The target was RhaR, the transcriptional activator of the L-rhamnose operon in Gammaproteobacteria, possibly represented here by a single domain. Its site combined the N-terminal stretch, a short acidic helical segment and a loop bearing aromatic side chains. The binder was a nanobody, and numbering runs sequentially along each chain rather than by an antibody scheme. Every structure and binding outcome here is a prediction, with no experimental measurement behind it.

Target sequence: MAGLILRKEEFFPSATQAVAVADRYPQNVFAEHTHEFCELVLVWRGNGLHVLNDRPWRITRGDLFYIRAEDKHSYASVNDLVLQNIIYCPERLQLNFDWAGRSLASSARRGSPTGAWAAPYGAGTPGD

Starting nanobody, the first running best: EVQLVESGGGLVQAGGSLRLSCVASGIISSNALLAWYRQPPGNERDWVATIYYGKSHYADSVKGRFTVSRDNAKNTLYLQMNSLEPEDTATYYCWDYFRNIWGQGTLVTVSS

## Mutant 1: position 53

Changing CDR2 tyrosine 53, which lay against the target's Arg7 and Glu10, to phenylalanine was predicted to strengthen binding, and the substitution was kept. The new ring touched the same residues. The hydroxyl had made no hydrogen bond to the target, so removing it may have spared the cost of burying an unpaired polar group.

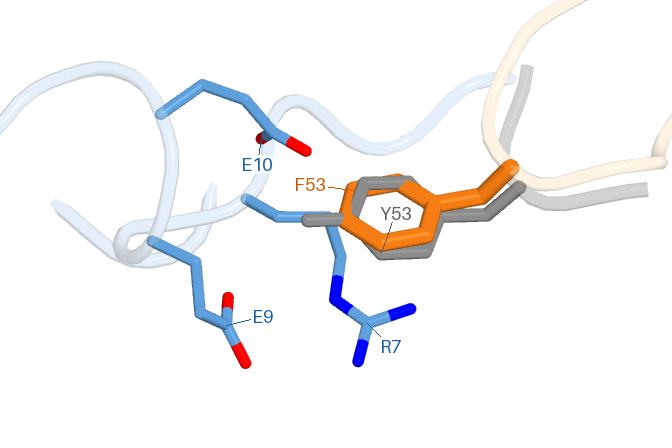
Tyrosine 53 to phenylalanine beside target Arg7, Glu9 and Glu10, with the old side chain gray, the new one orange and target residues blue. Here and below, any dashes link polar atoms that lie close in one sampled model; the text counts only contacts that most of the models share.

## Mutant 2: positions 98 and 100

This mutant combined phenylalanine 98 to arginine with asparagine 100 to glutamate in CDR3. Phe98 had rested on the target's Glu10 and Phe11, while Asn100 hydrogen-bonded to the backbone of target Pro26. The pair was predicted to weaken binding and was dropped. No reliable binding pose emerged. Losing the aromatic contact may have mattered, but the two effects could not be separated.

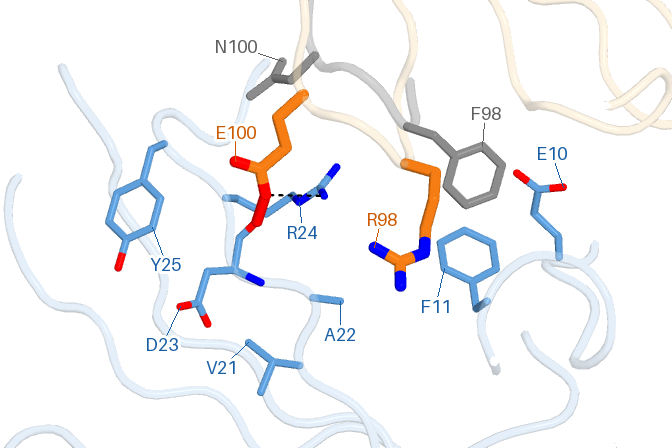
Phenylalanine 98 to arginine and asparagine 100 to glutamate, with target Glu10, Phe11, Arg24 and Tyr25.

## Mutant 3: position 97

CDR3 Tyr97 contacted the target's Phe11, Arg24 and Phe30, and its backbone hydrogen-bonded to Arg24. Changing tyrosine 97 to glutamate was predicted to weaken binding greatly, so the running best stood. The nanobody could no longer be placed with confidence. Although glutamate could in principle pair with Arg24, a carboxylate probably suited the two phenylalanines poorly.

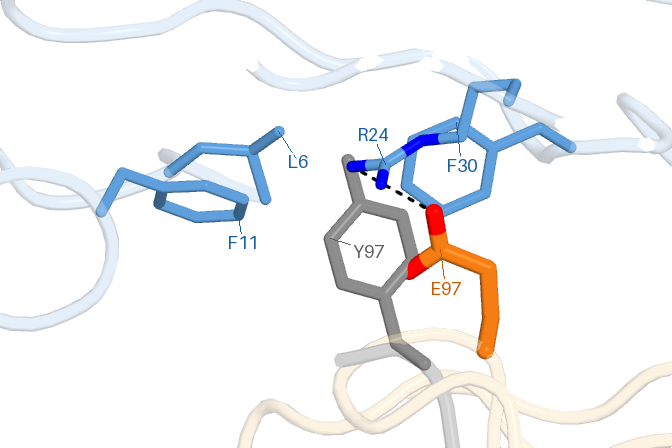
Tyrosine 97 to glutamate among target Leu6, Phe11, Arg24 and Phe30.

## Mutant 4: positions 52 and 53

In CDR2, tyrosine 52 to leucine accompanied phenylalanine 53 to tyrosine. Tyr52 had covered the target's Leu4, Leu6 and Arg7 and hydrogen-bonded to the Arg7 backbone; Phe53 had touched Arg7 and Glu10. Predicted binding weakened sharply, and both were discarded. The pose became uncertain. Since the starting design had accommodated Tyr53, losing the broad ring at 52 was the likelier cause, though it was never tested alone.

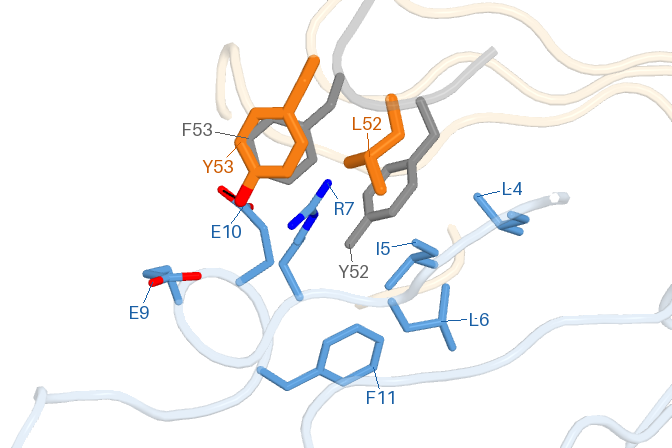
Tyrosine 52 to leucine and phenylalanine 53 to tyrosine, near target Leu4, Leu6, Arg7 and Glu10.

## Mutant 5: position 98

CDR3 phenylalanine 98, which contacted the target's Glu10 and Phe11, was changed to leucine. This was predicted to weaken binding severely and was not kept. No dependable pose remained. Leucine is also hydrophobic, so the result suggested that this spot needed the size or flat face of a ring.

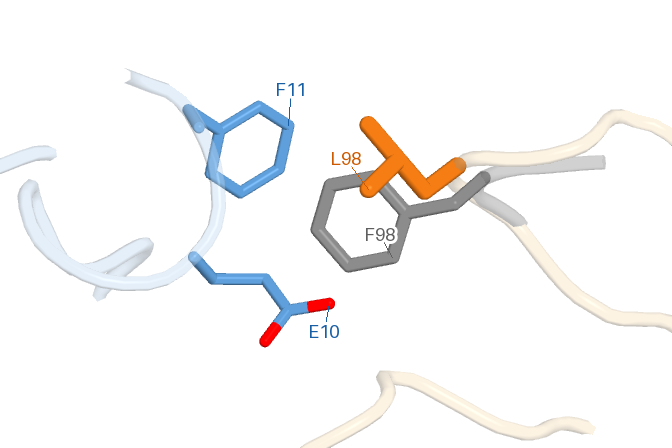
Phenylalanine 98 to leucine beside target Glu10 and Phe11.

## Mutant 6: position 31

In CDR1, Asn31 sat against the target's Glu10. With asparagine 31 to arginine, binding was predicted to weaken greatly, and the mutant was set aside. Its placement was too uncertain to assign contacts. A positive charge might seem a natural match for glutamate, but arginine may have been too long for this position.

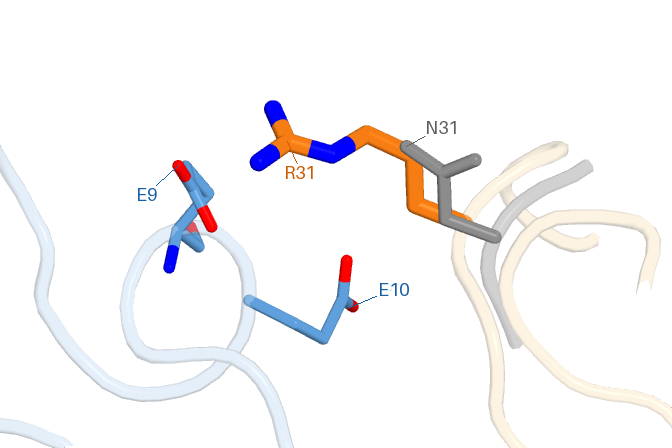
Asparagine 31 to arginine near target Glu9 and Glu10.

## Mutant 7: positions 33 and 55

Leucine 33 to valine in CDR1 came with lysine 55 to alanine in CDR2. Leu33 had touched the target's Leu4 and Phe30, whereas Lys55 had no persistent contact. Together they were predicted to weaken binding substantially, and neither was retained. The complex had no trustworthy arrangement. Valine may have been too short to reach the hydrophobic surface, but its effect was not isolated.

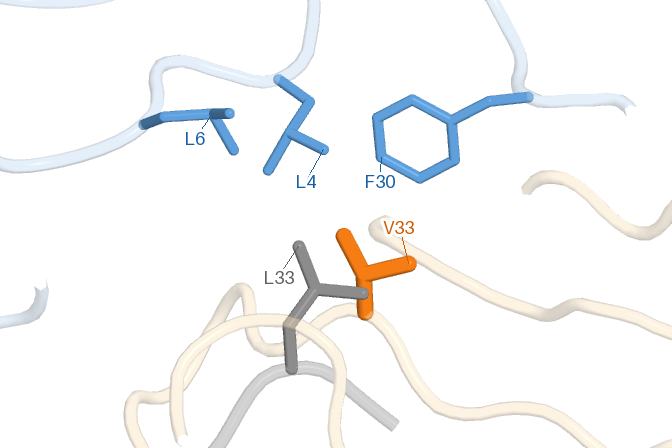
Leucine 33 to valine with target Leu4, Leu6 and Phe30.

## Mutant 8: positions 31 and 57

This mutant paired asparagine 31 to histidine in CDR1 with histidine 57 to tyrosine in CDR2. The old residues had touched the target's Glu10 and its Gly3 and Leu4, respectively. The combination was predicted to strengthen binding and became the running best. His31 stayed against Glu10 and hydrogen-bonded to Glu9, while Tyr57 added the target's Met1 to the existing contacts. Either gain could have contributed.

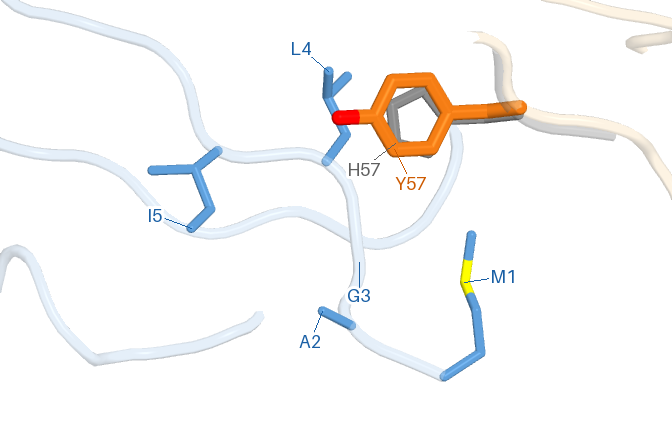
Histidine 57 to tyrosine along target Met1, Gly3 and Leu4.

## Mutant 9: position 55

CDR2 lysine 55, still without a lasting target contact, was changed to glutamate. The charge reversal was predicted to strengthen binding and was carried forward. Glu55 only grazed the target's Arg7. Lys55 had been near that arginine in the starting design, so a better charge environment was a plausible explanation, even without a salt bridge.

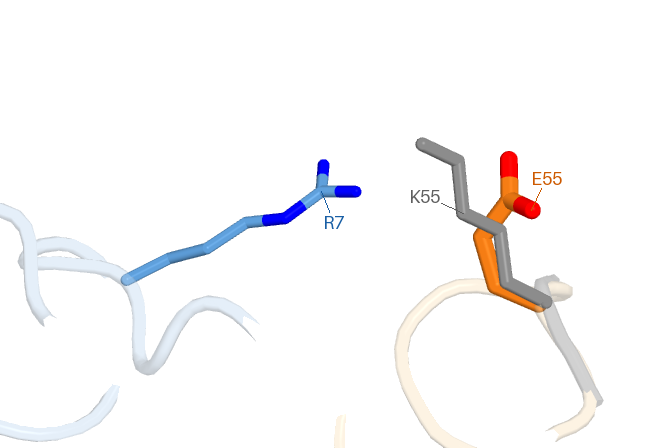
Lysine 55 to glutamate near target Arg7.

## Mutant 10: positions 50 and 57

Threonine 50 to methionine and tyrosine 57 to valine were made together in CDR2. Thr50 had no consistent target contact, and Tyr57 had lain along the target's Met1, Gly3 and Leu4. Predicted binding strengthened, and both entered the running best.

Met50 reached the target's Phe30 and Ala31, while Val57 touched only Gly3. Nanobody Trp47 gained contact with Phe30, and Tyr52 with target Ile5 and Glu10. Nanobody Tyr37 lost a hydrogen bond to target Asn28, Trp95 lost contact with that residue, and Tyr97 lost its backbone bond to Arg24. Fuller hydrophobic packing may have outweighed these losses, though neither substitution could be credited alone.

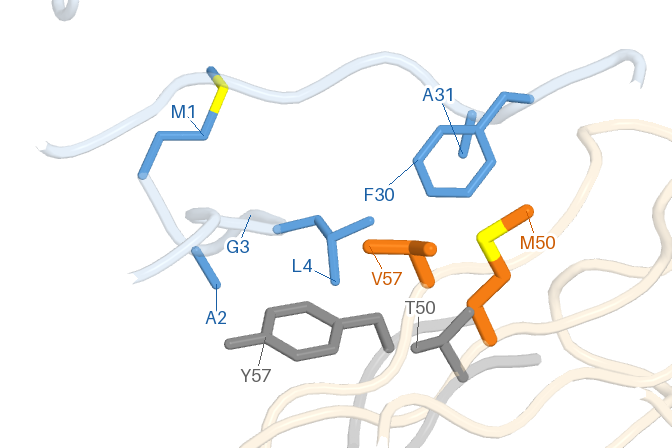
Threonine 50 to methionine and tyrosine 57 to valine, with target Met1, Gly3, Leu4, Phe30 and Ala31.

## Mutant 11: position 100

CDR3 Asn100 now only brushed the target's Tyr25. Changing asparagine 100 to glutamine was predicted to weaken binding, so asparagine stayed. Gln100 held no regular contact, and nanobody Asp46 came against target Val29. These small shifts did not explain the result.

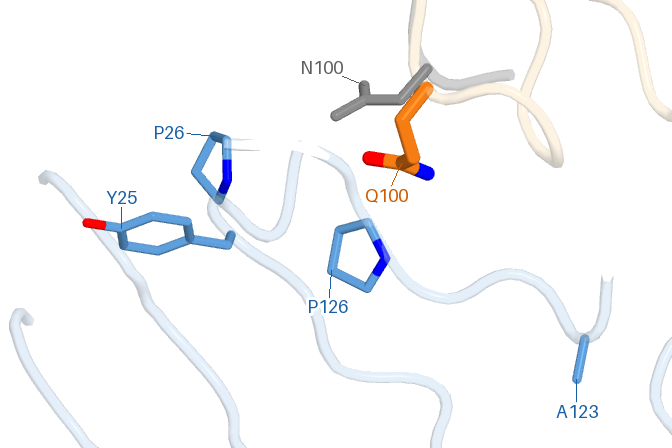
Asparagine 100 to glutamine near target Tyr25 and Pro26.

## Mutant 12: position 53

CDR2 phenylalanine 53, resting on the target's Arg7 and Glu10, was changed to arginine. The substitution was predicted to strengthen binding and was adopted. Arg53 formed salt bridges with Glu9 and Glu10, which probably outweighed repulsion from Arg7, against which it still lay. Nanobody Tyr52 gained a hydrogen bond to Glu10 and left target Leu4, which Met50 and Val57 now touched.

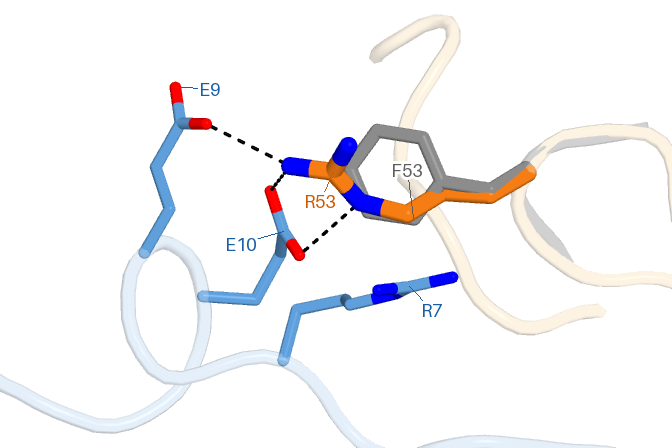
Phenylalanine 53 to arginine among target Arg7, Glu9 and Glu10.

## Mutant 13: position 57

CDR2 Val57 contacted the target's Gly3 and Leu4. Valine 57 to arginine was predicted to weaken binding greatly and was rejected. Arg57 gave up both contacts and hydrogen-bonded to the backbone of target Glu32. Nanobody Tyr52 regained Leu4, but Trp47 lost target Phe30. The new bond apparently did not repay the lost packing.

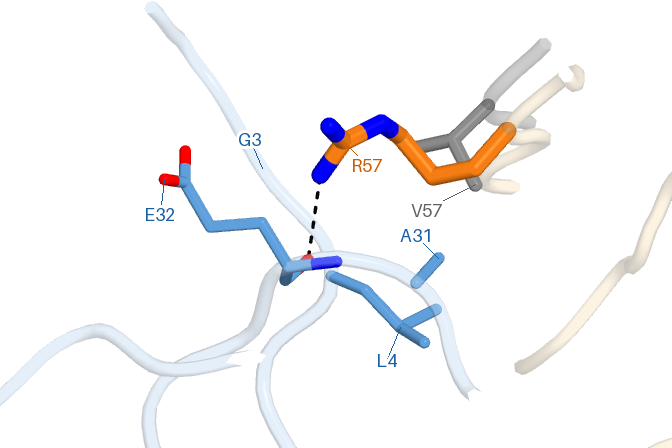
Valine 57 to arginine with target Gly3, Leu4, Ala31 and Glu32.

## Mutant 14: position 33

Changing CDR1 leucine 33, then touching the target's Phe30, to isoleucine left predicted binding about the same, and leucine was retained. Ile33 contacted target Phe11 instead, apparently an even exchange of one aromatic partner for another.

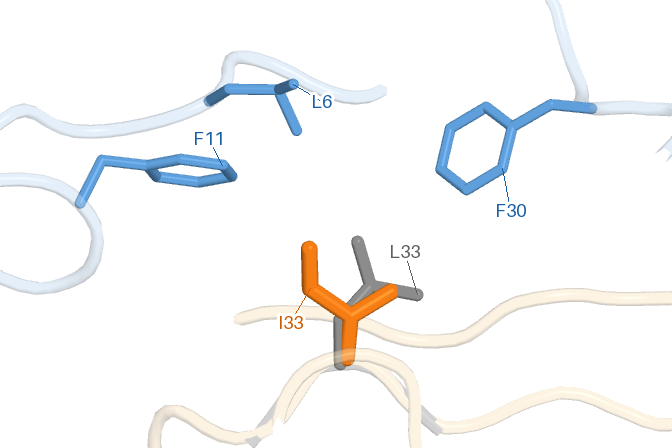
Leucine 33 to isoleucine near target Leu6, Phe11 and Phe30.

## Mutant 15: positions 55 and 97

Glutamate 55 to leucine in CDR2 was combined with tyrosine 97 to glycine in CDR3. Glu55 had skimmed the target's Ala2, Gly3 and Leu4; Tyr97 had contacted Phe11, Arg24 and Phe30 and hydrogen-bonded to Arg24. This mutant was predicted to weaken binding and went no further. Leu55 settled against Gly3 and Leu4, nanobody Val57 lost Gly3, and Gly97 made no stable contact. The missing ring was a likely cause, although losing the charge at 55 could also have mattered.

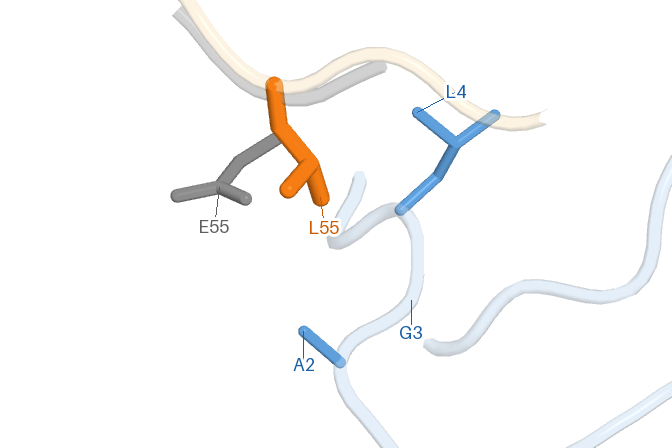
Glutamate 55 to leucine beside target Ala2, Gly3 and Leu4.

## Mutant 16: positions 53 and 98

Arginine 53 to tyrosine in CDR2 came with phenylalanine 98 to tryptophan in CDR3. Arg53 had touched the target's Arg7 and formed salt bridges with Glu9 and Glu10, while Phe98 had contacted Glu10 and Phe11. Binding was predicted to weaken, leaving the running best unchanged.

Tyr53 lay against Arg7 and Glu10 and hydrogen-bonded to both glutamates, but Trp98 touched only Phe11. Nanobody His31 lost contact with Glu10, and Tyr52 lost its hydrogen bond to it. New interactions of nanobody Tyr97, Asn100 and Trp102 with target Arg24, Tyr25 and Asn28, respectively, apparently did not compensate. Either substitution might have loosened the network around Glu10.

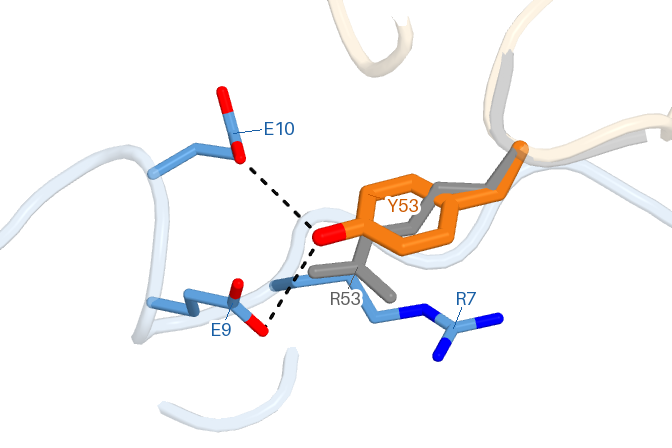
Arginine 53 to tyrosine with target Arg7, Glu9 and Glu10.

## The resulting design

Mutant 12 was the overall best, predicted to bind far more strongly than the start, with a confidently modelled interface. It carried asparagine 31 to histidine, threonine 50 to methionine, tyrosine 53 to arginine, lysine 55 to glutamate and histidine 57 to valine.

Final sequence: EVQLVESGGGLVQAGGSLRLSCVASGIISSHALLAWYRQPPGNERDWVAMIYRGESVYADSVKGRFTVSRDNAKNTLYLQMNSLEPEDTATYYCWDYFRNIWGQGTLVTVSS

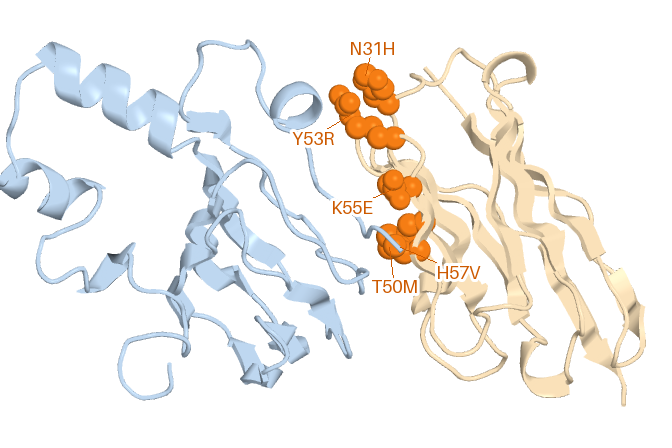
The whole final complex, with the target pale blue, the nanobody pale orange and side chains differing from the start as orange spheres.

## What the target wanted

The predictions favored hydrophobic coverage of the target's Phe11 and Phe30. The nanobody supplied aromatic rings at Tyr97 and Phe98, supported by Trp47, Trp95, Met50 and either leucine or isoleucine at 33. Its Tyr52 spanned target Ile5 to Arg7 and hydrogen-bonded to the Arg7 backbone, while Tyr37 bonded to the backbone of target Val29.

At the target's Glu9 and Glu10, the predictions favored arginine at nanobody position 53, with the compact, polar His31 alongside. Glutamate was preferred to lysine at 55, and an uncharged residue at 57 suited target Gly3 and Leu4. The clearest substitutions to avoid were arginine at 31 or 57, glutamate at 97 and leucine at 98, with glutamine at 100 less costly. An opposite charge nearby did not ensure a predicted gain; the side chain apparently also had to fit and preserve the surrounding packing.